The target is an HTH cro/C1-type domain-containing protein from Archaea.

Target sequence: MSASNSEDATTLIRRSLERELGLLEMKKRLTQEQIKEFERQYGMDSTEFIKRFEAGKLGDSQDCFEWWGLLRGLGAIEKEIKKARAVLFS

Starting nanobody, numbered sequentially along the chain like the target: QVQLQESGGGLVQAGGSLRLSCAASGRTDSIIIMGWFRKAPGKEREFVAAIVFRDGSIYYADSVKGRFAFSRDNAKNTVYLQMNSLKPEDTAVYYCVARRFRPRSPGSLRRDTYWGQGTQVTVSS

Structure prediction before any mutation:
Amino acid sequence: MSASNSEDATTLIRRSLERELGLLEMKKRLTQEQIKEFERQYGMDSTEFIKRFEAGKLGDSQDCFEWWGLLRGLGAIEKEIKKARAVLFS
Amino acid sequence: QVQLQESGGGLVQAGGSLRLSCAASGRTDSIIIMGWFRKAPGKEREFVAAIVFRDGSIYYADSVKGRFAFSRDNAKNTVYLQMNSLKPEDTAVYYCVARRFRPRSPGSLRRDTYWGQGTQVTVSS
Repeated sequence: MSASNSEDATTLIRRSLERELGLLEMKKRLTQEQIKEFERQYGMDSTEFIKRFEAGKLGDSQDCFEWWGLLRGLGAIEKEIKKARAVLFS
Repeated sequence: QVQLQESGGGLVQAGGSLRLSCAASGRTDSIIIMGWFRKAPGKEREFVAAIVFRDGSIYYADSVKGRFAFSRDNAKNTVYLQMNSLKPEDTAVYYCVARRFRPRSPGSLRRDTYWGQGTQVTVSS
């Protein structure tokens, strides 16, 4: 195996991770915009919403589980972005 | 379309245990969150527990922390709720819930949540 073959494989892996990071950041932006729509629609910031929802104070409307799911899904996306950046820029 | 089938409910003495199961079928490859809610007589339906599939994070309502354990069988699209140290106040119909991710336009709100039919849990004193 030549050195150029090893560099080609490393370059392909890096490009794949950069593409994945770009997709994750797009998903983050879209998720944040959907969250803002719920905040606007219900006149409540997401920090207050999570407290009330997880304490059982808001009931179970379809919108509440959707909004909660977006907020917790955003956290998961942000963890993945942090991991991808740590690999790319370490 | 996602269909959710709960099982494992029943009658149990206070201090006892039950294990609920929820199997998902249909368009399950896009499910990103599964969880449990419960509805007791005279109360609002409330959040119990949920898992985020992407990172495995599990969230519990304060009233069940330390007593209930949520788990997932990745191979079977099935989630479980192990309920220990049951109290009469845990008596409720327990509903499985799932959320799908679907691409959508910015600024558009879509409902991607599916509910099961519920399973009764009764805890006698």

All structures and outcomes here are computed rather than measured, with each effect judged by scoring a predicted binding interface.

The first candidate, Y59F+S108Q, is predicted to bind more weakly than the starting design. The binder's Y59, in CDR2, lies against target W68 and R72, while S108 in CDR3 has no stable contact. Phenylalanine keeps the ring and drops the hydroxyl, but the candidate cannot be placed reliably on the target, so the role of each edit is unclear.

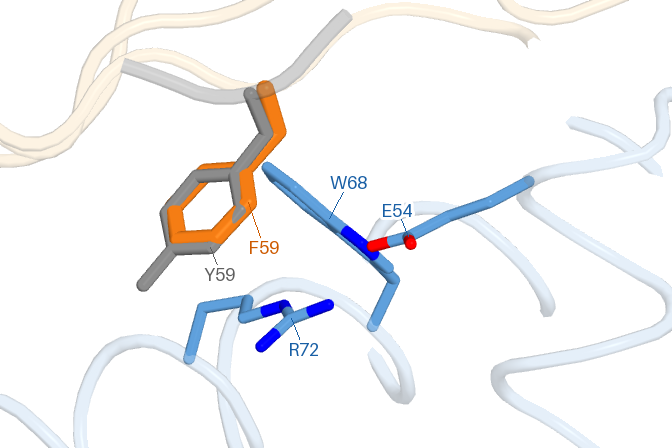
Y59F near target E54, W68 and R72, with the old side chain in gray, the new one in orange and target residues in blue. Each close-up shows one of several predicted models, with close polar atoms joined by dashes; some don't hold up in repeat predictions, and the text doesn't count them.

S108Y+L109M is inferior to the starting design by the score. These CDR3 edits put a large ring at a position with no lasting contact and a flexible methionine in place of the leucine that touches target F38. The modelled complex is too uncertain to show where either goes.

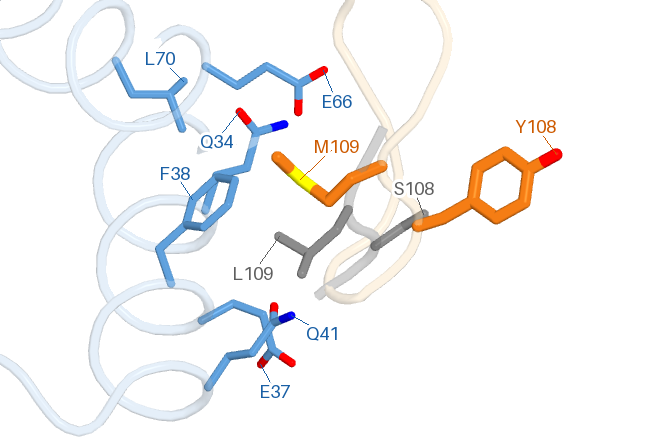
S108Y and L109M with target Q34, F38, E66 and L70.

With D55E+R99V, predicted binding is weaker. The binder's D55, in CDR2, touches target A76 and forms a salt bridge with K79. Its R99, in CDR3, pairs with target E66 and lies along F65 and L70. Glutamate moves the first charge outward and valine removes the second. Either could disturb the pairing, but no dependable structure emerges to tell.

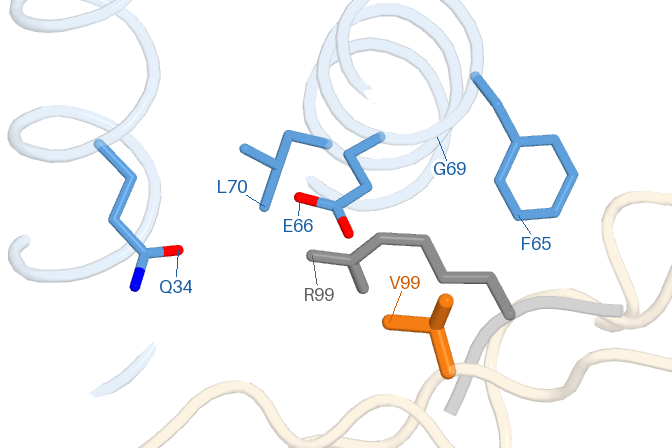
R99V with target F65, E66, G69 and L70.

L109I+T113R, both in CDR3, is also predicted to bind more weakly. Isoleucine reshapes the side chain beside target F38, and arginine replaces a threonine that touches target F65 and hydrogen bonds to E66. A positive charge near E66 looks reasonable, yet the new binding geometry is unresolved and no benefit appears.

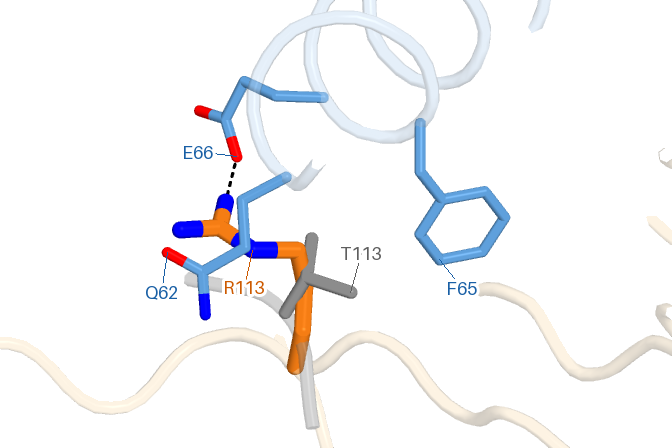
T113R with target Q62, F65 and E66.

D112H scores about level with the starting design. In CDR3, D112 makes a backbone hydrogen bond to target E66 while bringing a like charge close to it. Histidine keeps no regular contact, and elsewhere the binder's framework D62 gains a backbone hydrogen bond with target E54. Relief of the repulsion may offset the lost bond. The edit is not kept.

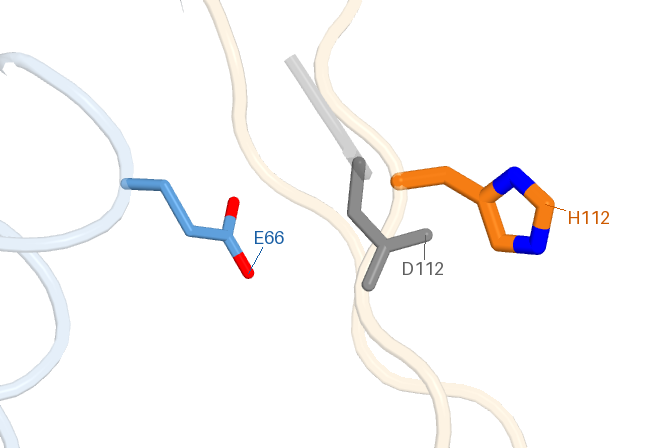
D112H with target E66.

R111L is inferior by the score. This CDR3 arginine rests against target Q62 and forms a salt bridge with D63, which leucine cannot do. The candidate's placement is uncertain, but because the edit stands alone, it suggests that a long, positive side chain is useful beside this acidic stretch of the target.

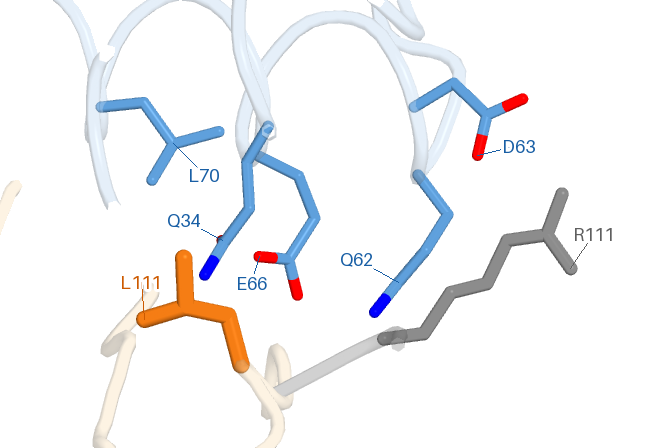
R111L, laid onto the earlier design's pose, with target Q62, D63 and E66.

V52I is predicted to bind much more tightly than the starting design. Valine at this CDR2 position reaches only target R72, whereas isoleucine reaches W68 as well. The extra carbon probably fills space between the tryptophan ring and the nonpolar stem of the arginine. Elsewhere, the binder's I33 loses W68 and its D62 gains the backbone bond to target E54. This becomes the best design so far, and V52I is carried forward.

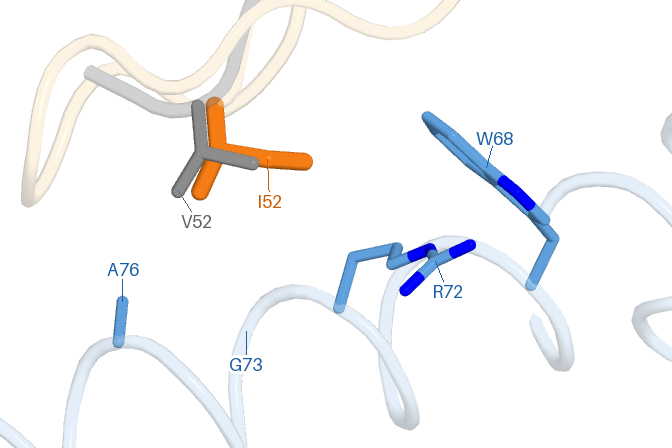
V52I with target W68, R72, G73 and A76.

R54Y+R104F is far inferior to the V52I design by the score. There, R54 in CDR2 lies against target A76, I77 and E80 and pairs with E80, though it sits near the like charge of K27. Tyrosine keeps A76 and E80 but loses I77 and the salt bridge. In CDR3, R104 gives up a salt bridge with target E66 for a phenylalanine that only grazes L30. New contacts from the binder's F101, L109 and T113 apparently do not make up for these losses.

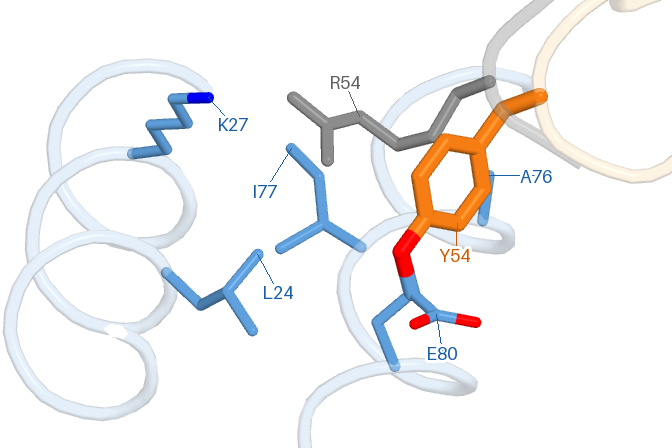
R54Y with target L24, K27, A76, I77 and E80.

For D55S+R99E, predicted binding is much weaker than for the best design so far. Serine cannot form the salt bridge with target K79, and glutamate puts a negative charge where R99 pairs with target E66. Lost attraction and added repulsion are plausible causes, although the model gives no trustworthy arrangement to confirm them.

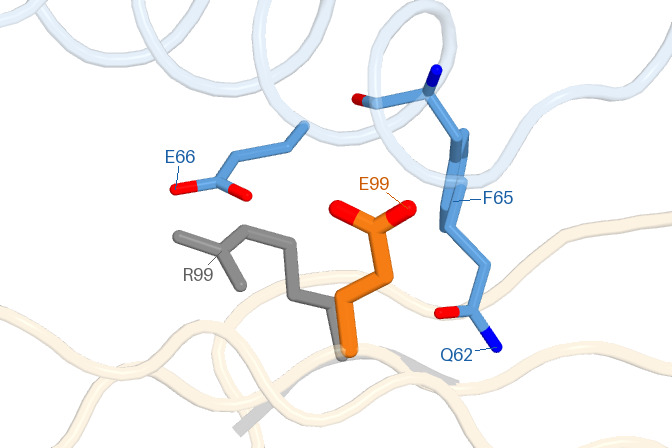
R99E, laid onto the earlier design's pose, with target Q62, F65 and E66.

R99L+P103I, both in CDR3, is superior to the V52I design by the score. Leucine trades the salt bridge with target E66 for packing against F65 and E66. Proline at 103 has no persistent contact, but isoleucine reaches target M26, K27 and L30. The binder also gains contacts from I33 to target W68 and from F101 to L70, and a backbone hydrogen bond from L109 to Q34. Broader nonpolar packing seems to outweigh the lost charge pair, though the credit cannot be divided. Both edits join V52I in the best design so far.

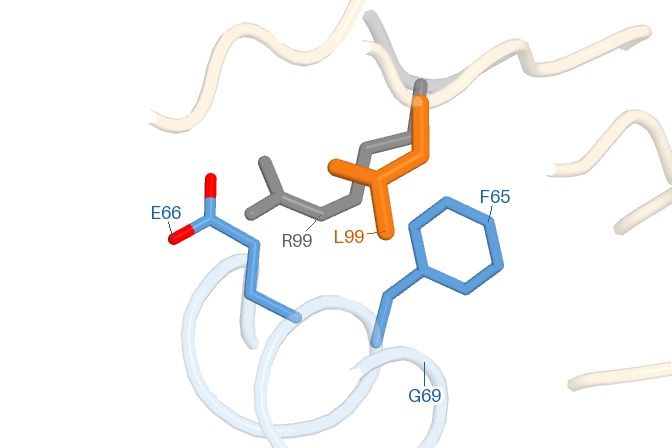
R99L with target F65, E66 and G69.

D55F+I103S is predicted to bind much more weakly. Phenylalanine removes the charge facing target K79, and serine is too small and polar to reproduce the isoleucine's packing against target M26, K27 and L30. Either change could be costly, and the complex is not modelled well enough to separate them.

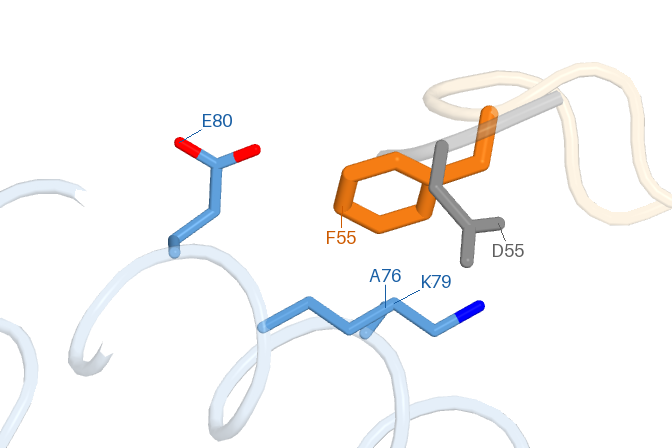
D55F with target A76, K79 and E80.

By the score, Y59L+L109F falls far below the best design so far. Leucine takes away the ring lying on target W68 and R72. Phenylalanine adds bulk where the binder's L109 now touches target Q34 and hydrogen bonds to it through the backbone. Shape may matter more than hydrophobicity at these positions, but without a reliable pose that remains a guess.

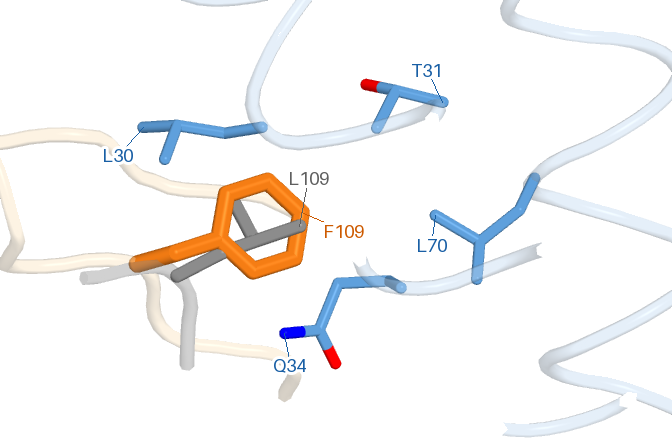
L109F with target L30, T31, Q34 and L70.

I52S makes the predicted binding much weaker. A small polar serine replaces the isoleucine against target W68 and R72, and the binder no longer settles into a clear position. Together with V52I, this single edit suggests that the site needs enough nonpolar volume to span both target side chains.

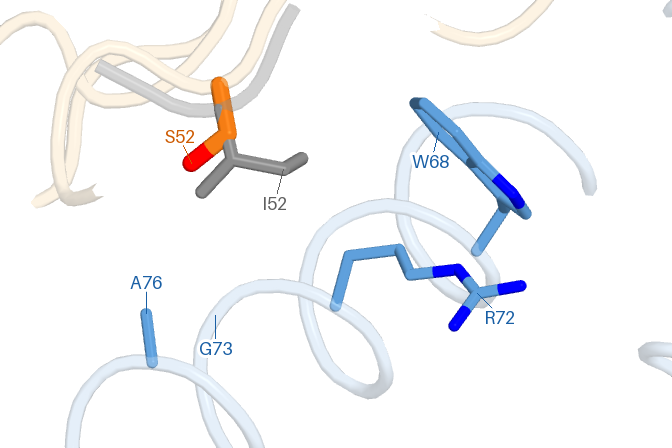
I52S with target W68, R72, G73 and A76.

G107M+R111F, in CDR3, is inferior by the score. Methionine only brushes target L30, as glycine does. In the best design so far, R111 hydrogen bonds to target Q34, touches F38 and pairs with E66. Phenylalanine lies against E66 and L70 but supplies neither polar interaction. The binder's F101 also loses target L70, and I103 loses M26 and K27, so the loop may fit less well as a whole.

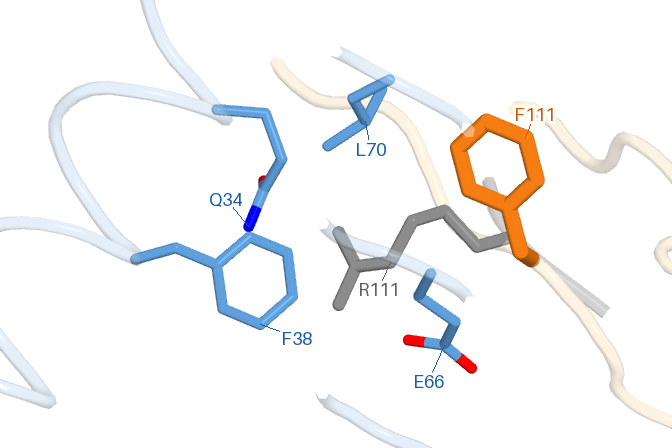
R111F with target Q34, F38, E66 and L70.

I52E+D55R is predicted to bind far more weakly. Glutamate at 52 still touches target R72 but forms no salt bridge with it and loses W68. Arginine at 55 touches target A76 and K79, replacing an attractive charge pair with a repulsive one. The binder's L99 gains target G69, while R54 loses I77 and I103 loses L30. Both edits appear ill suited to their surroundings.

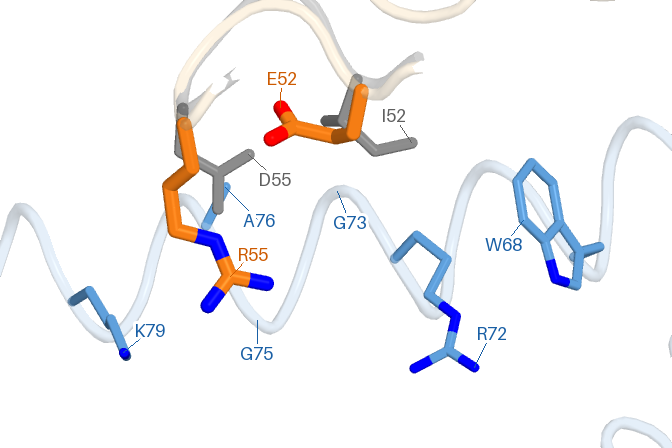
I52E and D55R with target W68, R72, A76 and K79.

I33A+R54L is superior to the best design so far by the score. In CDR1, I33 lies against target F65, W68 and G69, whereas alanine only skims F65 and W68. Leucine at 54 gives up the salt bridge with target E80, but it keeps the packing on A76, I77 and E80 and removes the positive charge near K27. The binder's I52 gains target G73, while F47 loses W68, I103 loses M26 and T113 loses F65. Reduced repulsion or a closer fit of CDR2 may help, though the contacts do not fully explain the gain and neither edit is tested alone. Both are carried forward.

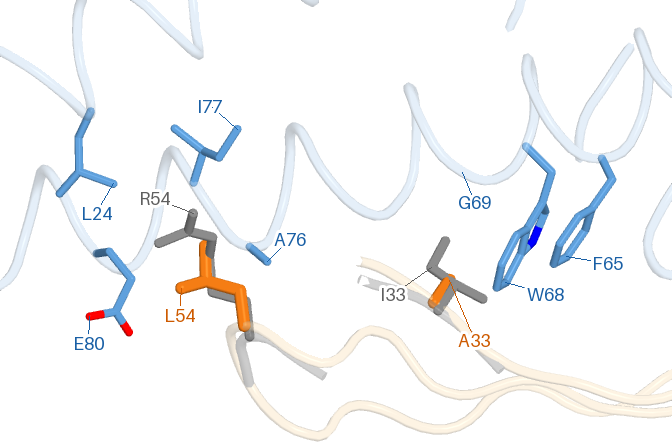
I33A and R54L with target F65, W68, A76, I77 and E80.

With I52W+D55Y, the binder is predicted to bind much more weakly than the new best design so far. Tryptophan may be too large for the place isoleucine fills against target W68, R72 and G73, and tyrosine removes the salt bridge with target K79. The predicted pose is too doubtful to show either effect directly.

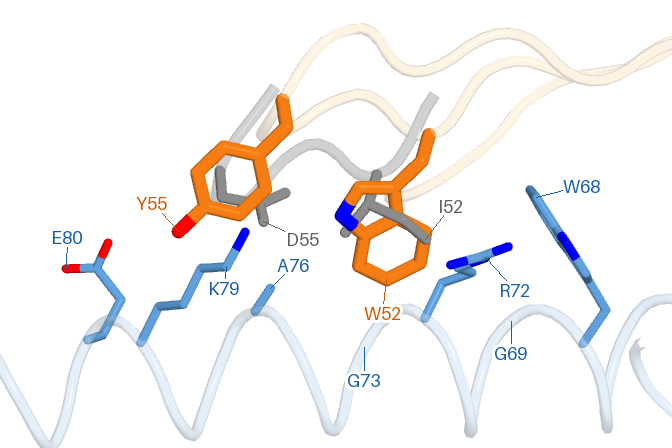
I52W and D55Y with target W68, R72, G73, A76 and K79.

S30D leaves predicted binding essentially unchanged. Neither serine nor aspartate at this CDR1 position makes a consistent contact with the target, so the added charge probably has little to act on. The edit is not kept.

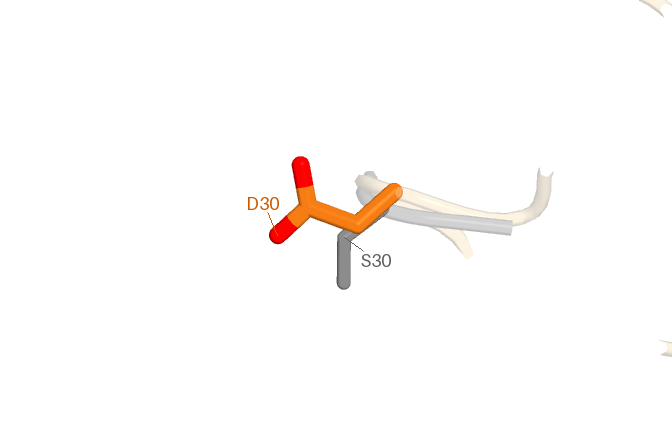
S30D, with no target residue close enough to be drawn.

The best design overall carries I33A+V52I+R54L+R99L+P103I. It is far superior to the starting design by the score, and its interface is predicted with confidence.

Final sequence: QVQLQESGGGLVQAGGSLRLSCAASGRTDSIIAMGWFRKAPGKEREFVAAIIFLDGSIYYADSVKGRFAFSRDNAKNTVYLQMNSLKPEDTAVYYCVALRFRIRSPGSLRRDTYWGQGTQVTVSS

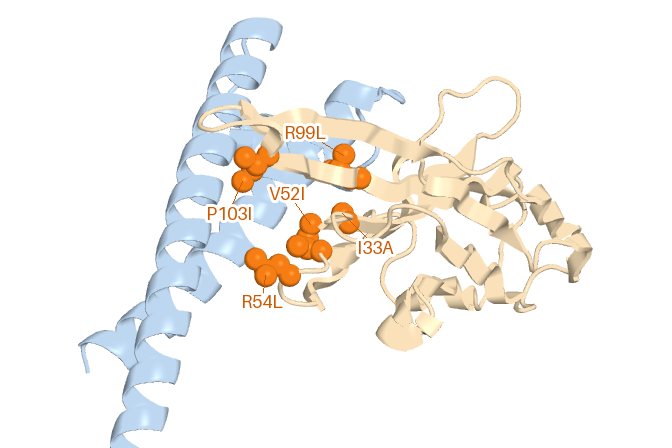
The whole final complex, with the target in pale blue, the binder in pale orange and the side chains that differ from the start as orange spheres.

Against this target, the predictions favor medium-sized aliphatic side chains along the helical surface from target F65 to E80. The clearest case is isoleucine at binder position 52, against target W68, R72 and G73, which outperforms both valine and serine. Leucine at 54 covers target A76 and I77, leucine at 99 covers F65 and G69, and isoleucine at 103 extends the interface to K27 and L30. These, like the small alanine at 33, are supported only as parts of pairs. The binder's framework F37 and F47 lie on target F53 and its R45 pairs with target D60, though none of these is varied.

The predictions also favor keeping selected polar partners: binder D55 opposite target K79, R111 beside Q34 and E66, and T113 hydrogen bonded to E66. Y59, on target W68 and R72, and L109, on L30 and Q34, are best left in place too. Every candidate that changes 55, 59, 109 or 113 is inferior by the score, although each also carries another edit. The changes to avoid, as modelled, are small polar, charged or very bulky residues at 52, loss of the arginine at 111, a positive charge facing target K79 and a negative charge at 99 facing target E66.